Biochemist: Our nanobody covers a helical surface and the neighbouring loops of its target, large ribosomal subunit protein bL9c from Nemaliophycidae.

The target sequence is: MAKKKIQIILNSTQKHLGQSGSVLQVAQGYARNYLFPQKLAEPVTKHRLNYIQHKKTQEDLLNKEKRKVAIDIKSQLEAIYKFSIKRKVSDKNSIFGSVTDKDIVDIISQTTGITLHKPHIEIPPIKTIGLYDICITLVNEVNINLKLQILPETTQ

The starting nanobody is: DVQLVESGGGLVQPGGSLRLSCAASGFTSSIAAMGWFRQAPGKEREFIGAINNRLGIIYYAISERGRFTISRDNSKNTLYLQMNSLRPEDTAVYYCAAMRKSRPFRKRAEDVDYWGQGTLVTVSS

Predicted structure:
Amino acid sequence: MAKKKIQIILNSTQKHLGQSGSVLQVAQGYARNYLFPQKLAEPVTKHRLNYIQHKKTQEDLLNKEKRKVAIDIKSQLEAIYKFSIKRKVSDKNSIFGSVTDKDIVDIISQTTGITLHKPHIEIPPIKTIGLYDICITLVNEVNINLKLQILPETTQ
Amino acid sequence: DVQLVESGGGLVQPGGSLRLSCAASGFTSSIAAMGWFRQAPGKEREFIGAINNRLGIIYYAISERGRFTISRDNSKNTLYLQMNSLRPEDTAVYYCAAMRKSRPFRKRAEDVDYWGQGTLVTVSS
């Protein structure tokens, strides 16, 4: 006798089952004797499954639009490729302070008029003047690879 | 459709500040970007800046960088333009604009899908 499976939706995050709101197929006895009595899950109806699929479709469309915008930004920034920041230097070309995400957002905005919103930026340790690789991620799978040049600030 | 209503225009002295508002209503889910243009007497509508509704990326015209700030109140579906250090050359009718497609570098008036009626800003010495 094959055990029947039913679709359920989790009411809370369960270790080894999934996150709250996930739709799973589980053994009917497990759901009826464990998950439902403890209110850890509820049975999925046709109406609720349709709602979940519509919500997923809307999320997919939104993510597709975000990706298109990110690719457009990538194209514009990589066409310039090299961005320069001036810093005060000490002996041996060491810079004062650090180079932060804000510094990179600022130089991109000053150069292009594009102000990035809370970007993820991979910045190497920058201690001296020179040329460095940085990587900006706006959304998953869209990485923007740029050169950051640190120049000495001219004092008169 | 979509209706845009600007407010906050008026008379201000050179060096002063002014904050413009644009309330969006109607079928606003179709809007991918919102922005500001201005039109001085005898001139074409000039792009000031825009915000992308999907990623929150803000695009400014290079000439307006540093004096003008665009922001959005998500709870009120309202776009703002903060203008500082105003000059007589800033005298214009300011228009709120909305676009169904987001294009980060192409902010031309012919690409705008919806316009507000405009609000007059006068900067006089």

How do they meet?

Structural biologist: With each chain numbered sequentially, CDR2 and CDR3 lie against the target's helical stretch around V69 and I73, while nanobody backbone pairs with the target loop at G113 and T115. All structures and binding effects here are computed predictions, not measurements.

Biochemist: Take that nanobody as the parent sequence, to be replaced by any variant that improves on it. Which way does L55D shift affinity?

Structural biologist: Downward; predicted affinity drops. L55 in CDR2 rests against target K66, V69 and A70, whereas the aspartate variant cannot be placed reliably. A charge probably suits this largely nonpolar patch poorly.

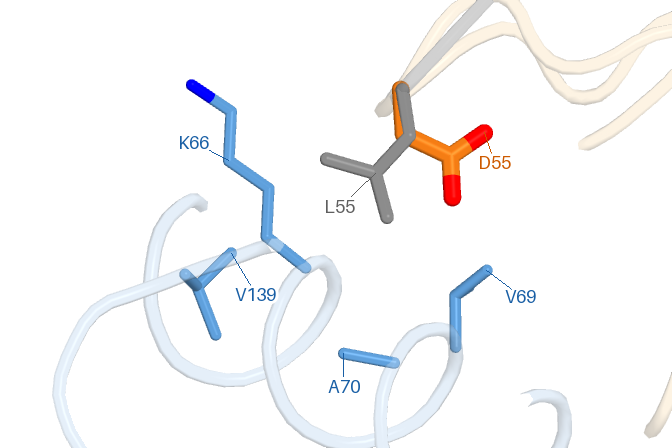
L55D, laid onto the parent's pose near target K66, V69, A70 and V139, with the old side chain gray, the new one orange and target residues blue. In every panel, a dashed line is a polar contact in that particular model; the discussion ignores those that don't recur across predictions.

Biochemist: Is the effect of F105I positive, negative or null?

Structural biologist: About null in the model, so the parent sequence stays. F105 in CDR3 touches target Q76, while isoleucine makes no lasting contact, suggesting that this interaction contributes little.

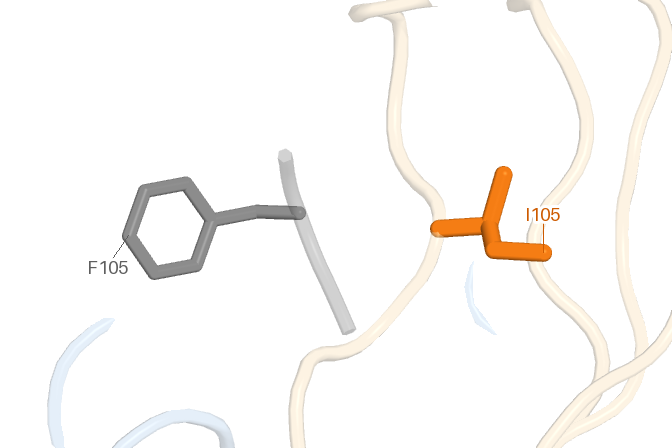
F105I, with the old binder laid onto the new pose and no target residue close enough to draw.

Biochemist: Might Y59R bind more poorly?

Structural biologist: Yes, poorer binding is expected. Y59 in CDR2 lies against target I73 and I114, and arginine leaves the binding mode uncertain. Those hydrophobic residues plausibly prefer a ring to a flexible, charged chain.

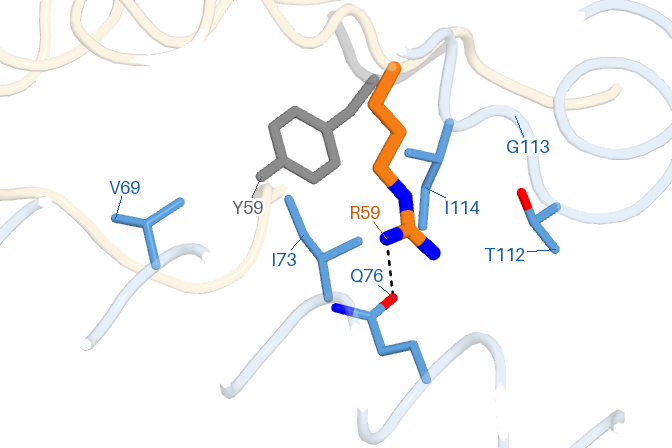
Y59R beside target residues including I73 and I114.

Biochemist: Should R54H be avoided?

Structural biologist: Yes, predicted binding drops. R54 in CDR2 contacts target L62 and forms a salt bridge with target E65. Histidine, shorter and mostly uncharged, may replace neither interaction, though the model offers no dependable pose to check.

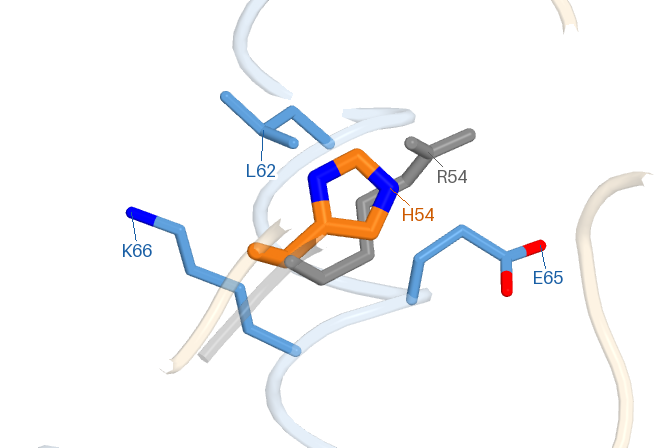
R54H beside target L62, E65 and K66.

Biochemist: Does Y59N with F105L leave binding unchanged?

Structural biologist: No, modelled binding goes down. The rings that met target I73, I114 and Q76 are gone, and the complex becomes uncertain. The single mutations make me suspect position 59, but this pair cannot settle it.

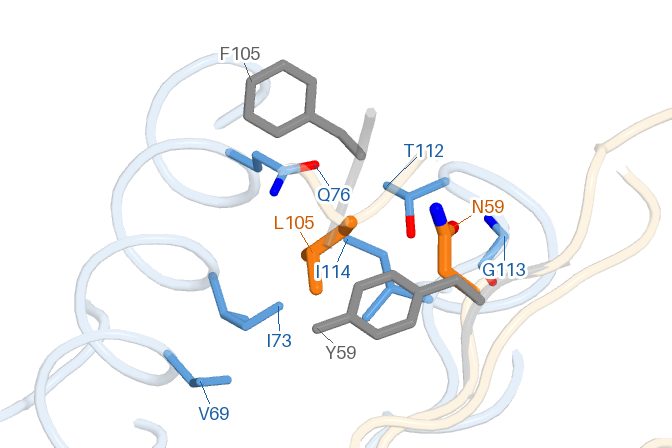
Y59N and F105L, laid onto the parent's pose near target I73, Q76 and I114.

Biochemist: Which binds more tightly, R54L or the parent sequence?

Structural biologist: R54L is predicted to, and it becomes the parent sequence. Leucine gives up the salt bridge but still touches target L62 and E65 and adds K66, while the binder's L55 reaches target V139. Nonpolar packing, perhaps along the carbon stems of the charged residues, seems worth more than the ion pair.

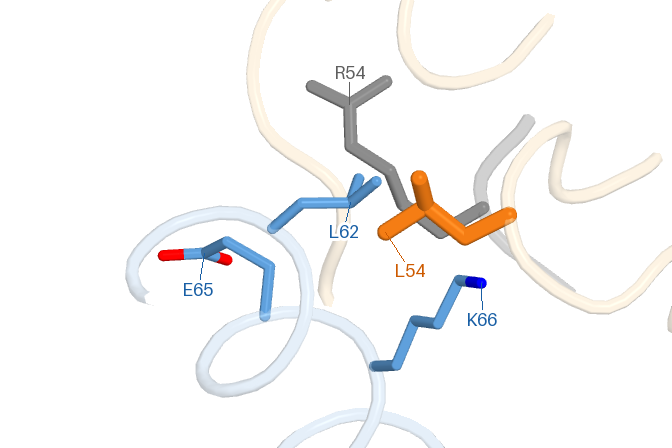
R54L beside target L62, E65 and K66.

Biochemist: In which direction do I57V and I58Q together move affinity?

Structural biologist: Upward, by prediction, and both CDR2 mutations carry forward. Valine keeps target I73 but loses L116, and the binder's Y59 loses target I73. Position 58 retains its backbone hydrogen bond to target T115. These contacts don't explain the gain.

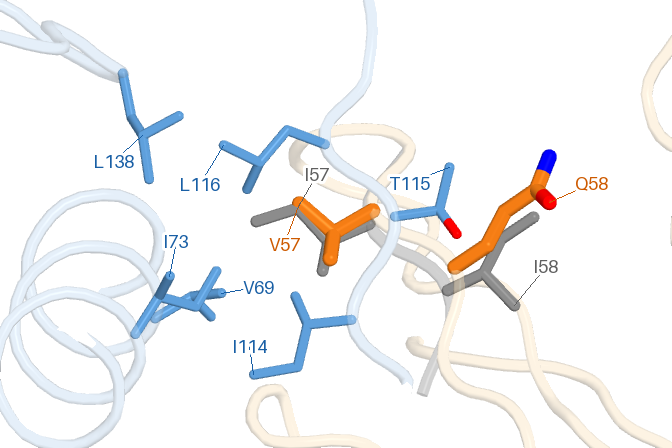
I57V and I58Q near target I73, T115 and L116.

Biochemist: Is Y59T with S102T positive, negative or null?

Structural biologist: Negative, as computed. T102 in CDR3 settles against target V69, which serine only grazed, but T59 merely brushes target G113 and I114. Losing tyrosine's packing against I114 may outweigh the new contact, although neither mutation is isolated.

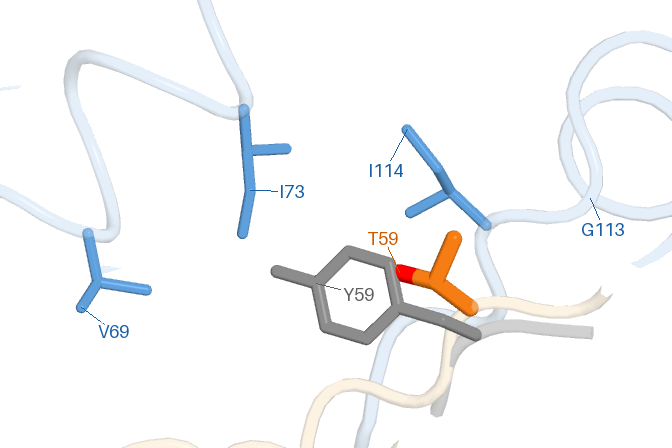
Y59T beside target V69, I73, G113 and I114.

Biochemist: Would you expect M99S to bind more poorly?

Structural biologist: No, predicted binding is similar, and the parent sequence stays. Neither side chain at this CDR3 position consistently reaches the target.

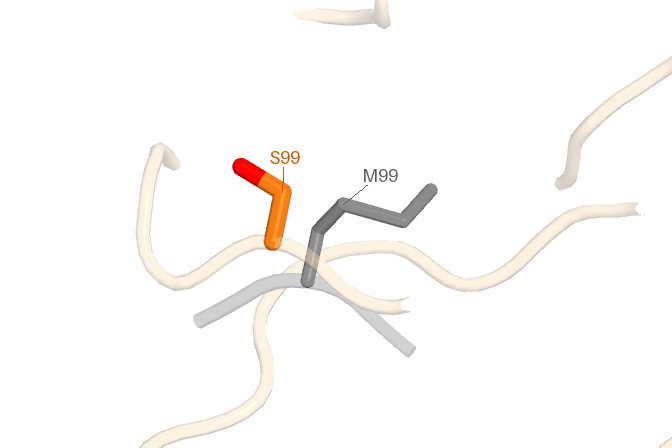
M99S, with no target residue near enough to show.

Biochemist: Should the reversion Q58I be avoided?

Structural biologist: Not necessarily; it's modelled as neutral, so glutamine stays. The bond to target T115 uses backbone atoms, which either residue supplies. That points to I57V as the source of the earlier gain.

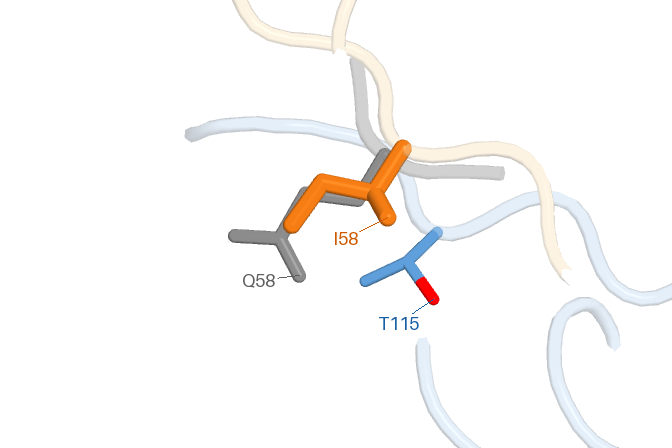
Q58I beside target T115.

Biochemist: Does R103M leave binding unchanged?

Structural biologist: No, predicted binding goes up, and methionine joins the parent sequence. This CDR3 residue trades a glancing contact with target V69 for one with K68. Removing a positive charge near that lysine might help, but such faint contacts explain little.

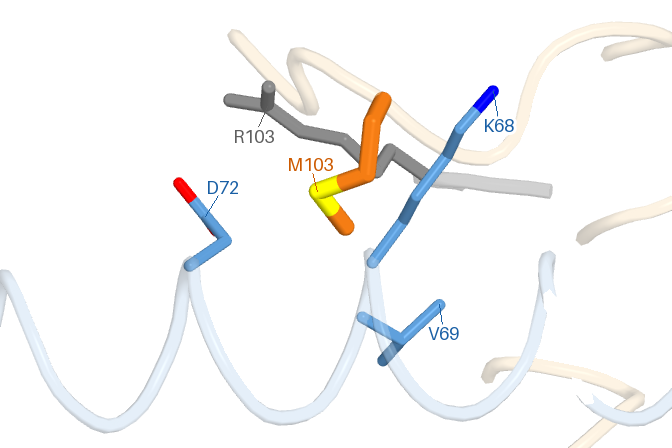
R103M beside target K68, V69 and D72.

Biochemist: Compare L54G with the parent sequence: which binds more tightly?

Structural biologist: The parent sequence, by a wide predicted margin. Glycine removes the side chain lying along target E65 and K66, and no convincing pose emerges. Lost packing and a looser backbone could both contribute.

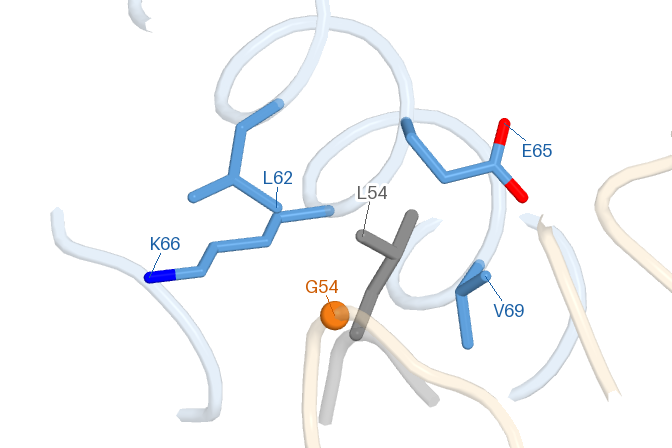
L54G beside target L62, E65, K66 and V69.

Biochemist: Which way does L54D shift affinity?

Structural biologist: Sharply downward in the prediction. Aspartate keeps target K66 but loses E65, and the binder's L55 slips off target A70. I infer that a short carboxylate packs poorly and is repelled by the glutamate.

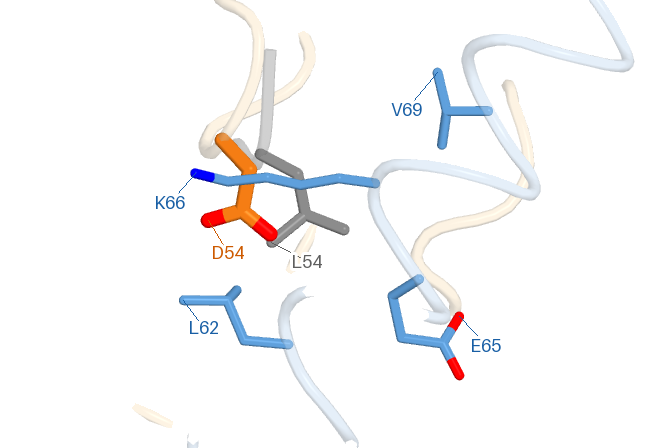
L54D beside target L62, E65, K66 and V69.

Biochemist: Is the effect of G56V positive, negative or null?

Structural biologist: Strongly negative, as modelled. Valine presses against target H117, which this CDR2 glycine only skimmed, but binder residues L54, L55 and R65 lose target K66, V139 and Q110, respectively. The added bulk probably reshapes or displaces the loop.

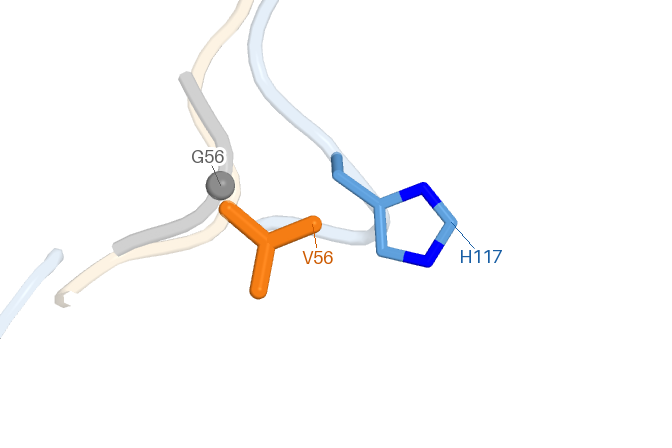
G56V beside target H117.

Biochemist: Might L54I with Y59F bind more poorly?

Structural biologist: Yes, far poorer binding is expected. Isoleucine still meets target E65 and K66, and phenylalanine still meets target I114, although the binder's L55 loses target V139. That hardly explains so large a drop. Altered branching or the missing hydroxyl could matter, and the pair doesn't separate them.

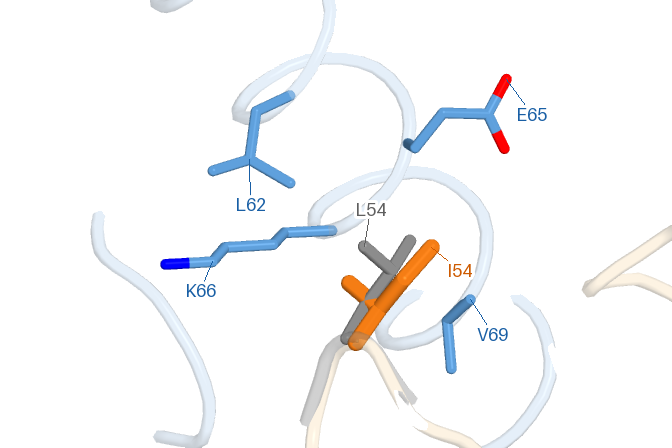
L54I beside target L62, E65, K66 and V69.

Biochemist: Should A33N with Q58I be avoided?

Structural biologist: No, it boosts predicted binding, and both mutations enter the parent sequence. Position 33 in CDR1 has no stable target contact before or after, and position 58 keeps its backbone bond to target T115. Q58I alone was neutral earlier, hinting at an indirect effect of A33N, but the contacts show no mechanism.

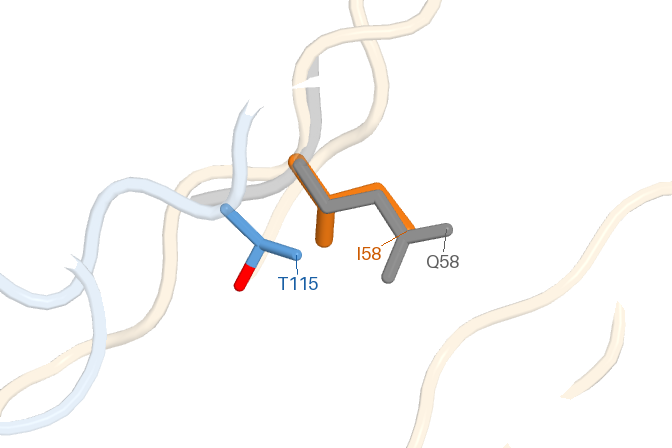
Q58I next to target T115.

Biochemist: Does L55F leave binding unchanged?

Structural biologist: No, computed binding falls steeply. Phenylalanine keeps target K66, V69 and A70 and adds V139, but the binder's N52 loses target V69. The ring may be too bulky to let its neighbours sit closely.

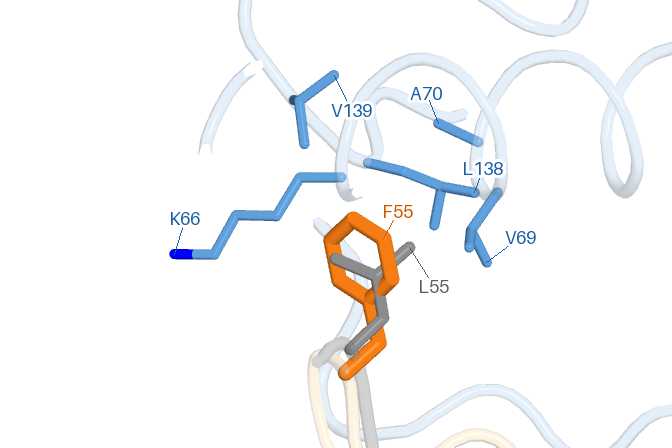
L55F among target K66, V69, A70, L138 and V139.

Biochemist: Which binds more tightly, N52I or the parent sequence?

Structural biologist: The parent sequence, according to the model. Both side chains at this CDR2 position touch target V69, so contacts don't account for the difference. Asparagine's polar group might help shape the loop.

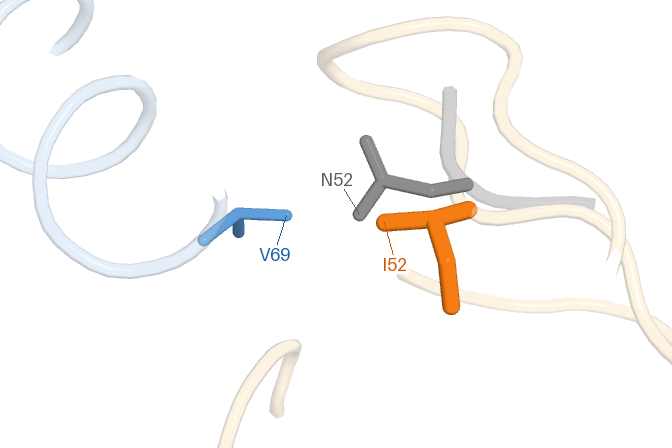
N52I beside target V69.

Biochemist: Which design comes out best overall?

Structural biologist: The one carrying A33N, R54L, I57V and R103M, with position 58 back to isoleucine. It is predicted to bind far better than the start, and its interface is confidently modelled.

Its sequence is: DVQLVESGGGLVQPGGSLRLSCAASGFTSSIANMGWFRQAPGKEREFIGAINNLLGVIYYAISERGRFTISRDNSKNTLYLQMNSLRPEDTAVYYCAAMRKSMPFRKRAEDVDYWGQGTLVTVSS

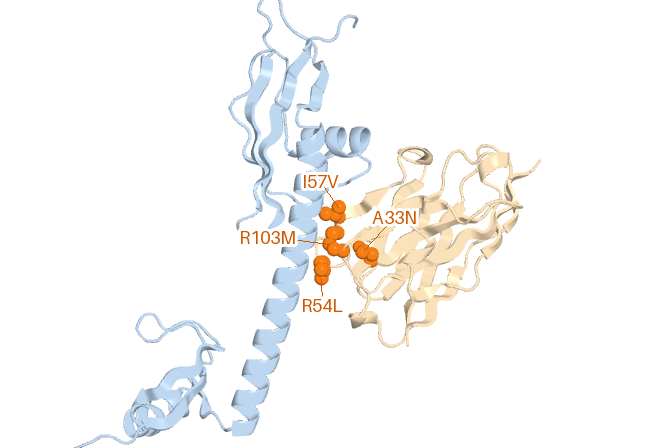
The whole final complex, with the target pale blue, the binder pale orange and side chains that differ from the start as orange spheres.

Biochemist: So what does this target want from a binder?

Structural biologist: The predictions favor a closely fitted, largely nonpolar CDR2. That means leucine at 54 against target L62, E65 and K66, and leucine at 55 against target K66, V69 and A70. They also favor asparagine at 52 on target V69, glycine at 56, tyrosine at 59 on target I114, and valine at 57, which meets target I73 and L116 in the final complex.

The binder's I58 and Y60 pair through their backbones with target T115 and G113, while framework I62 meets target T112 and framework R65 meets target S109 and Q110. In the final CDR3, S102 hydrogen-bonds to target E65, and methionine, favored over arginine at 103, lies along target K68, V69 and D72.

Binder positions 58, 99 and 105 tolerate the single mutations tried. The predictions argue against histidine, glycine or aspartate at 54, aspartate or phenylalanine at 55, valine at 56, isoleucine at 52 and arginine at 59, and against combining L54I with Y59F. Side-chain shape appears to matter here as well as hydrophobicity, since an added contact can come at the expense of those around it.